Substitutions in a minibinder designed against tetraacyldisaccharide 4'-kinase

Target, tetraacyldisaccharide 4'-kinase from Nitrospirota: MNIAEYLYYLGLSAKKYLALKNQKRLPHRVISIGNITLGGTGKTPAAIAVAEEAKKRGFLPVILTRGYKGNAQGPCFVTRGEKPLLTALQAGDEPLLMAERLSGVPIVKGTDRYEAGMYAIKEIEGLRAAKEVISKSPSPSPSPSRGEGPNTAPPLRGGDEGEGEIQAIDSPFSDHGSPLFILDDGFQHWKLYRDRDIVLIDSRNPFGSRKLFPAGRLREPLTALNRADVIMITKAEREDAGLIAEIRRYNRHAPIFFSEHRVAAVRSGTGDRKAPDWLQDRKVFCFCGLADPESFRKTVAGSGADVAGMKAYRDHHRYCQQDVADIVKESASSGAAWIITTEKDFVKLRNLDLPQNILIIEIAFIADQTFFESVFA

Starting design, a 69-residue minibinder: MEEMSPEEFEALLKRLAREWAEFNGIKLDSEEALKQLAHDIAEFLESFMEFMDDYAEAEETGNLERLFQ

A model of the two together, with the target as the first chain:
Amino acid sequence: MNIAEYLYYLGLSAKKYLALKNQKRLPHRVISIGNITLGGTGKTPAAIAVAEEAKKRGFLPVILTRGYKGNAQGPCFVTRGEKPLLTALQAGDEPLLMAERLSGVPIVKGTDRYEAGMYAIKEIEGLRAAKEVISKSPSPSPSPSRGEGPNTAPPLRGGDEGEGEIQAIDSPFSDHGSPLFILDDGFQHWKLYRDRDIVLIDSRNPFGSRKLFPAGRLREPLTALNRADVIMITKAEREDAGLIAEIRRYNRHAPIFFSEHRVAAVRSGTGDRKAPDWLQDRKVFCFCGLADPESFRKTVAGSGADVAGMKAYRDHHRYCQQDVADIVKESASSGAAWIITTEKDFVKLRNLDLPQNILIIEIAFIADQTFFESVFA
Amino acid sequence: MEEMSPEEFEALLKRLAREWAEFNGIKLDSEEALKQLAHDIAEFLESFMEFMDDYAEAEETGNLERLFQ
């Protein structure tokens, strides 16, 4: 182990040491979704799937996502459950994508996940209490109950407003269901107790060079796999017996599951959804800002499309109107009839003028139901 | 690589704290003073690692501005 890798290891050890001296616990169930490698490993699709399953099971899922250290504002909502409240720059691409894909799911950004969770609980309880007060208000009498004094101040539009127009507070989330917290990228957040730790491993590059950052891409030694309660090998085309055996050297108890990422739909810029086979034999131009643009090209081609060209940007690219113009020009030069991109990229394009022939690929996280039984056990 | 137990790591921190104090001519005249210096060293190490994580993420996304927010 080189010196830089060892210093990183000492920092991990210090973080764990400090956190475990005063570990905190939320008054609701906590499920952590994380990994032990730097970079994208499929956490966003998994978090969406777990949140949707929690809703089906009658919970109110609340996603807690990371803020950068040094943010003086404390926790804040990316969404309360309807429209995003933050831009992609403020929230990050993945939290914003989750906000767009999930309805009725609060998402809170904060470096201290316990503080973020307690913040969410306070807001949920406040809105539920306010709705209860309104529903228990006397049935609004017509204004006469209030305005019958001949000398009533005029309303006293307020009288009418106050009695006949007590509006229900629009709740962006369910009025019922116990909160259930989902920690986005929570495996190294030792400060907060979790009931379940789910660890994702990317089947295509599980552990990189098997060295810690900065000598490699590991966030923790492989021995950390022992903490996982559930292991999901993501983006798997087949079972990998060698990978399973390697995982079992460090964790002999957690069930191991496999997930696929499949095209679930193709969506127009206006929201019309088409089945994936709609792409069959259509000539398309692809663009994306992903860590692995070739994987995206293969996904589009695998749906039967004729990929005429592609423009790849850096992961998390910030789009501007000139980029859209360049994409349109290059697409036209390729002879493509359609321009296709990812959901992650689209959340960054929403405020720009987009071509009418834009399509968005929706990817589904596909896992056996037994995975969810293990997660919610 | 094997993880240190919390007890092993605390022993390392106390050793580092004694070496730091000796180098700087600081007298550690109680167990509480040693524990506080060890704790301060742990906070430094954690902060350094978290900065390295933030830098790695910011470099991958081309968004170094997030380091200053």

The site includes the target's N-terminal helix, where L7, Y8, Y9, A14, Y17 and L18 form a largely nonpolar surface alongside K15 and K16. It extends to target loops that offer aromatic rings (Y68, F213) and positive charges (K69, R217, R318), and to target R66 on a strand. The binder meets the target helix with its N-terminal loop, helix 1 and part of helix 2, while the rest of helix 2 and helix 3 reach the loops.

All structures and outcomes described here are computed, and none has been measured. Each mutant is made from, and compared with, the working design, meaning the best design up to that point.

1. E2D with M49K is predicted to be tolerated, and the starting design remains the working design. Binder residue 2, in the N-terminal loop, hydrogen-bonds to target Y9 through its backbone, and the bond survives shortening of the side chain. In helix 2, binder K49 lies against target Y8, G11 and L12 as methionine does, but packing against target K15 gives way to a close approach of like charges. The hydrocarbon part of lysine may be an adequate stand-in for methionine.

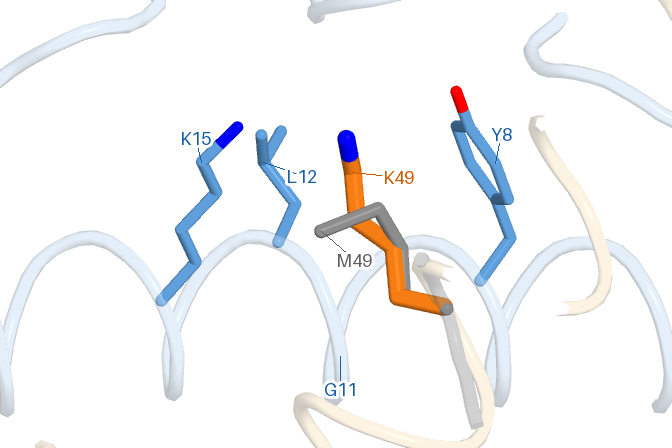
M49K beside target Y8, G11, L12 and K15, with the old side chain in gray, the new one in orange and target residues in blue. The close-ups each come from a single predicted structure, whose polar contacts are dashed; the discussion ignores those that don't recur across predictions.

2. With E2D and F9V, predicted affinity rises, and this mutant becomes the working design. Binder D2 keeps the backbone bond to target Y9 and now also rests against target T223, to which binder E3 gains a backbone hydrogen bond. In helix 1, binder V9 retains phenylalanine's contacts with target S13 and Y17 but no longer reaches A14. A better-seated N-terminal loop could explain the gain, although neither substitution is tested alone.

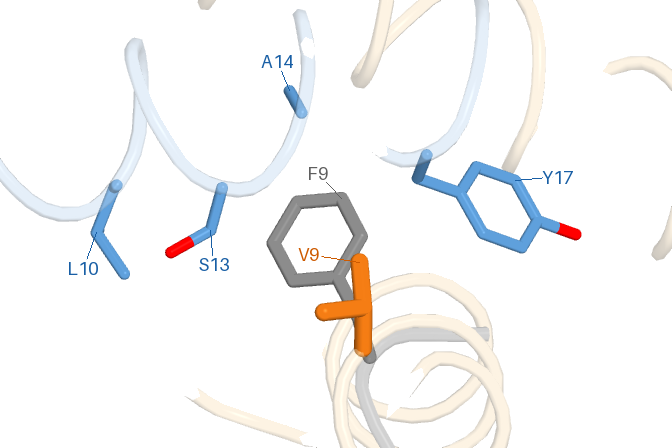
F9V with target L10, S13, A14 and Y17.

3. The combination of E3D and L13S is predicted to be severely damaging and is not kept. In the working design, binder E3 forms salt bridges with target K16 and R227, and binder L13 in helix 1 leans on target Y17. The mutant cannot be placed reliably on the target, so its contacts are unknown. Aspartate may be too short to reach both positive charges, and serine offers a tyrosine ring little nonpolar surface; either loss could be responsible.

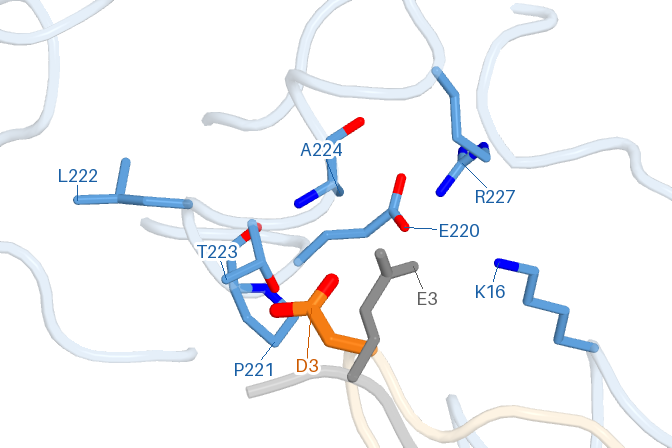
E3D laid onto the earlier design's pose, with target K16, E220, T223, A224 and R227.

4. D53E and E65G together leave predicted affinity about level, so the working design stands. In helix 2, binder E53 preserves the hydrogen bond and packing that aspartate makes with target Y8. Binder E65 in helix 3 only grazes target R318, so glycine, which makes no lasting contact, presumably gives up little.

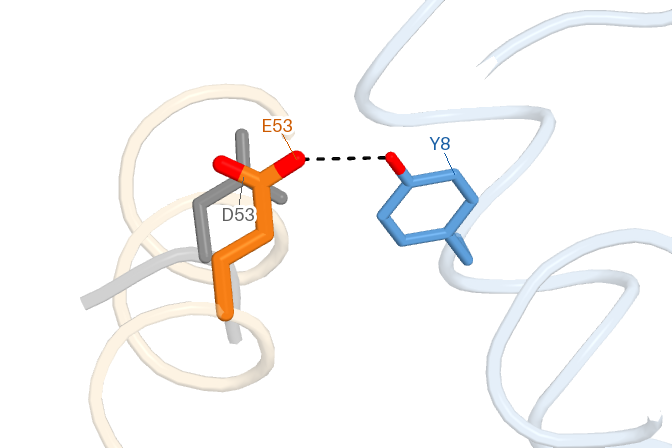
D53E with target Y8.

5. The mutant carrying R66M and L67M performs much like the working design in silico and is set aside. In helix 3, binder R66 packs against target Y68 and L89 and makes backbone-mediated hydrogen bonds with both, whereas methionine keeps only the Y68 packing. Binder residue 67 loses its backbone hydrogen bond to target Y68 and merely brushes that residue. These helix 3 bonds therefore appear dispensable.

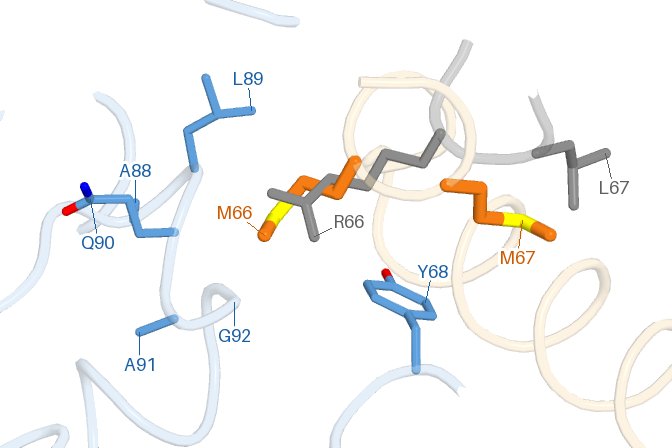
R66M and L67M with target Y68 and the stretch from A88 to G92.

6. M1I, E3K and E50K are together expected to reduce affinity sharply, and none is retained. Beforehand, binder M1 nestles among target M1, E5, Y9 and L212, binder E3 pairs with target K16 and R227, and binder E50 in helix 2 lies at the fringe of target K15 and K69. No dependable binding arrangement emerges for the mutant. Both charge reversals would put lysine near positive target residues, making repulsion a plausible cause, though M1I may also contribute.

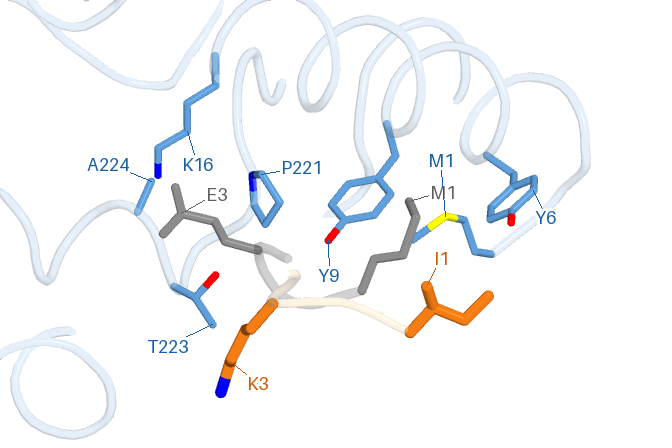
E3K and M1I with target M1, Y6, Y9, K16, P221, T223 and A224.

7. With D2M and E43H, the binder underperforms in silico, and the working design is unchanged. Binder M2 keeps the backbone bond to target Y9 but loses aspartate's contact with target T223, and neighbouring E3 loses its hold on target T223 and A224. In helix 2, binder H43 packs against target L18, which glutamate only skims. The loosened loop may outweigh that added packing, although a similar loosening is tolerated in mutant 4, so the contacts are not a full explanation.

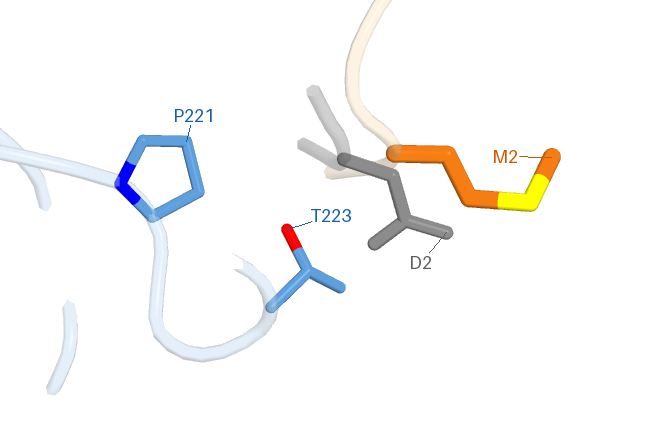
D2M with target P221 and T223.

8. The set V9M, M49Y and E59R is predicted to be advantageous, and all three substitutions enter the working design. Binder M9 reaches target A14 as well as the S13 and Y17 contacted by valine. Binder Y49 sets a ring against the same target residues as methionine (Y8, G11, L12 and K15), where the absence of a side chain on G11 probably leaves room. In helix 2, binder R59 meets target F213, whereas glutamate has no consistent partner. Binder D53 also leaves target Y8 for a salt bridge with target R66. Fuller packing is a reasonable explanation, but the credit cannot be divided.

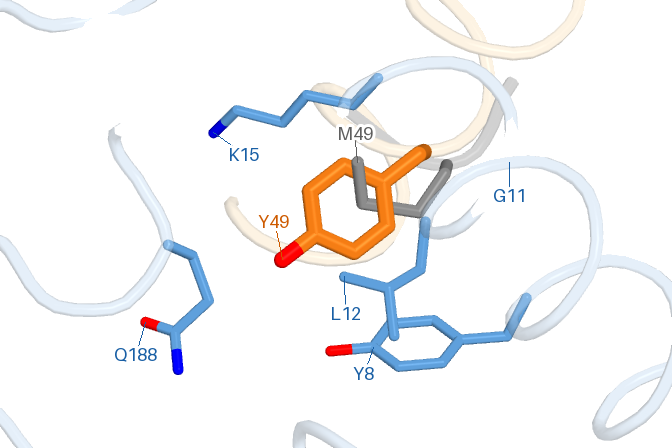
M49Y with target Y8, G11, L12, K15 and Q188.

9. On introducing L45V, E46G and E50L, predicted affinity falls steeply, and the mutant is discarded. All three lie in binder helix 2. The packing of binder L45 against target A14, and of binder E46 against target K15 and L18, dwindles to glancing contacts with that helix. Binder L50 still touches target K15 but cannot form glutamate's salt bridge. Glycine and valine also favor helices less than the residues they replace, so both the fit and the helix itself may suffer.

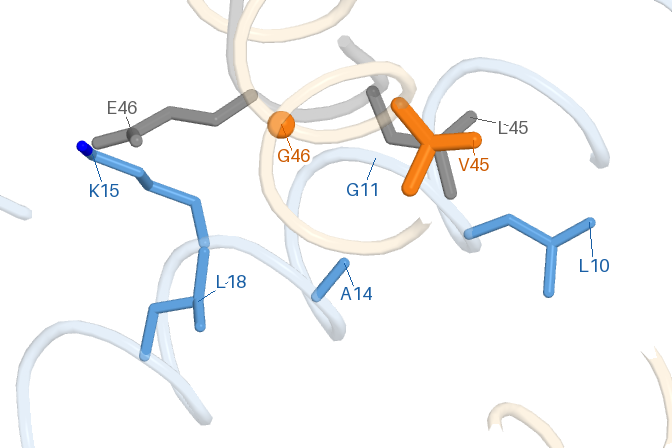
E46G and L45V with target L10, G11, A14, K15 and L18.

10. E10V paired with L45S underperforms in silico by a wide margin and is not carried forward. In the working design, binder E10 in helix 1 lies against target Y17, and binder L45 covers target A14. The mutant's position is too uncertain for contacts to be assigned. Serine is a poor match for a nonpolar patch, and the shared loss of leucine here and in mutant 9 points to binder L45, without isolating it.

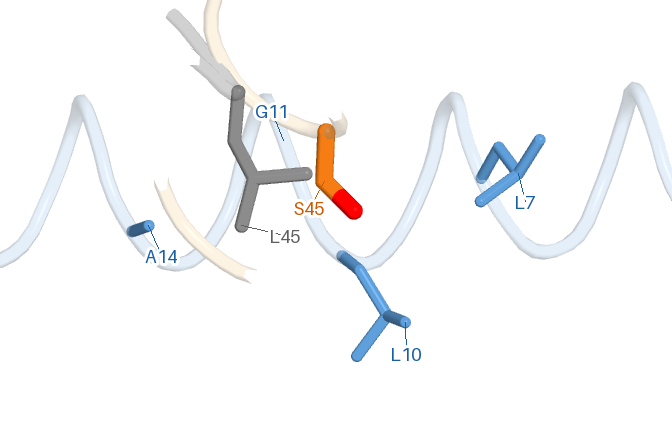
L45S with target L7, L10, G11 and A14.

11. L12Y and D54G are predicted to be tolerated, with no clear gain, and are not adopted. In helix 1, binder Y12 packs against target L10, which leucine scarcely reaches. In helix 2, binder G54 forfeits aspartate's salt bridge with target R66, while binder D53 regains its hydrogen bond to target Y8. The gains may offset the loss, or each may matter little.

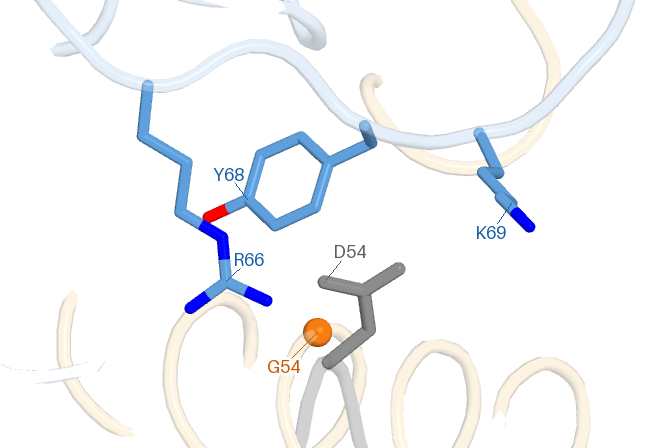
D54G with target R66, Y68 and K69.

12. E3H with Y49W is expected to reduce affinity, so the working design stays as it is. Binder H3 contacts target L12 and W190 and hydrogen-bonds to target E220, but the salt bridges to target K16 and R227 disappear. Binder W49 keeps tyrosine's packing partners, reaches target Q188 and hydrogen-bonds to target Y8. Lost charge pairing at binder position 3 seems the likelier cause, although a cost from the bulkier tryptophan is not excluded, and binder E57 also loses its salt bridge with target R66.

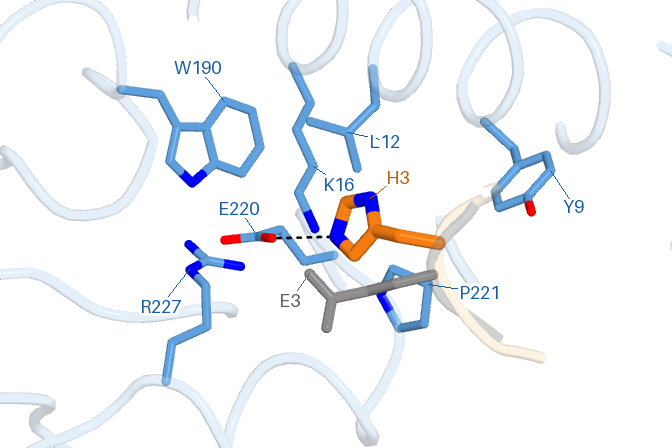
E3H with target L12, K16, W190, E220 and R227.

13. The mutant with E46S and E57D outperforms the working design in silico and replaces it. In helix 2, binder S46 keeps glutamate's contact with target K15, while the contact with target L18 passes to binder E43. Further along, binder D57 maintains the salt bridge with target R66, packs against target R66 and Y68, and hydrogen-bonds to the latter. The shorter acid may fit this spot more snugly despite lying near the like charge of target D185, but its effect cannot be separated from that of E46S.

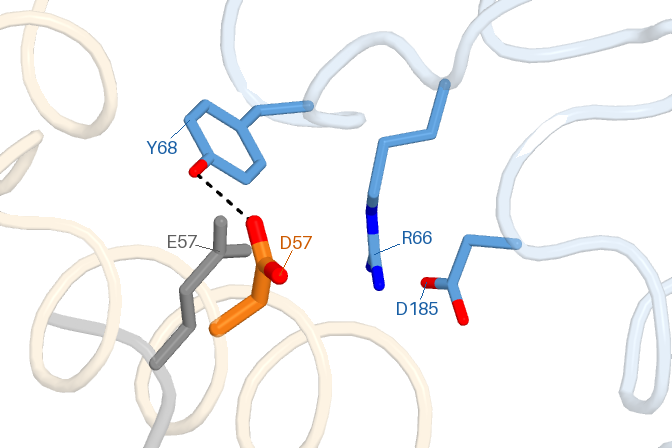
E57D with target R66, Y68 and D185.

The best design overall is mutant 13: MDEMSPEEMEALLKRLAREWAEFNGIKLDSEEALKQLAHDIAEFLSSFYEFMDDYADARETGNLERLFQ

It differs from the start by E2D, F9M, E46S, M49Y, E57D and E59R. It far outperforms the starting design in silico, and its interface is modelled with confidence.

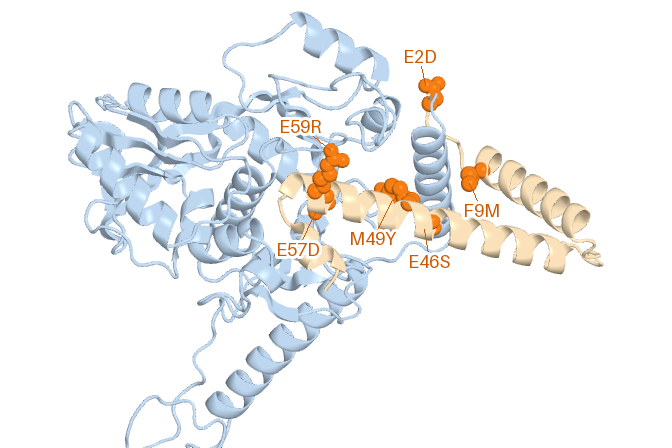
The whole final complex, with the target in pale blue, the binder in pale orange and side chains that differ from the start as orange spheres.

Because substitutions are always tested in combination, preferences at single positions are inferences. In the binder's N-terminal loop, the predictions favor glutamate at position 3, between target K16 and R227. Every mutant that replaces it fares worse, even the one that keeps its charge. Aspartate suits binder position 2, beside target T223.

Along the target's N-terminal helix, the predictions favor nonpolar or aromatic binder side chains: methionine at 9 and leucine at 13 against target Y17, leucine at 45 over target A14, and tyrosine at 49 over target G11. Binder positions 9 and 49 allow some variety, and serine is acceptable at 46. Elsewhere in helix 2, they favor acids facing the target's positive charges, notably binder E50 at target K15 and K69, and binder D57 at target R66 beside Y68. Binder positions 53, 54 and 65 to 67 appear more forgiving.

The changes to avoid, on these predictions, are positive charge at binder position 3 or 50, smaller or polar replacements for binder L13 and L45, and glycine at binder position 46.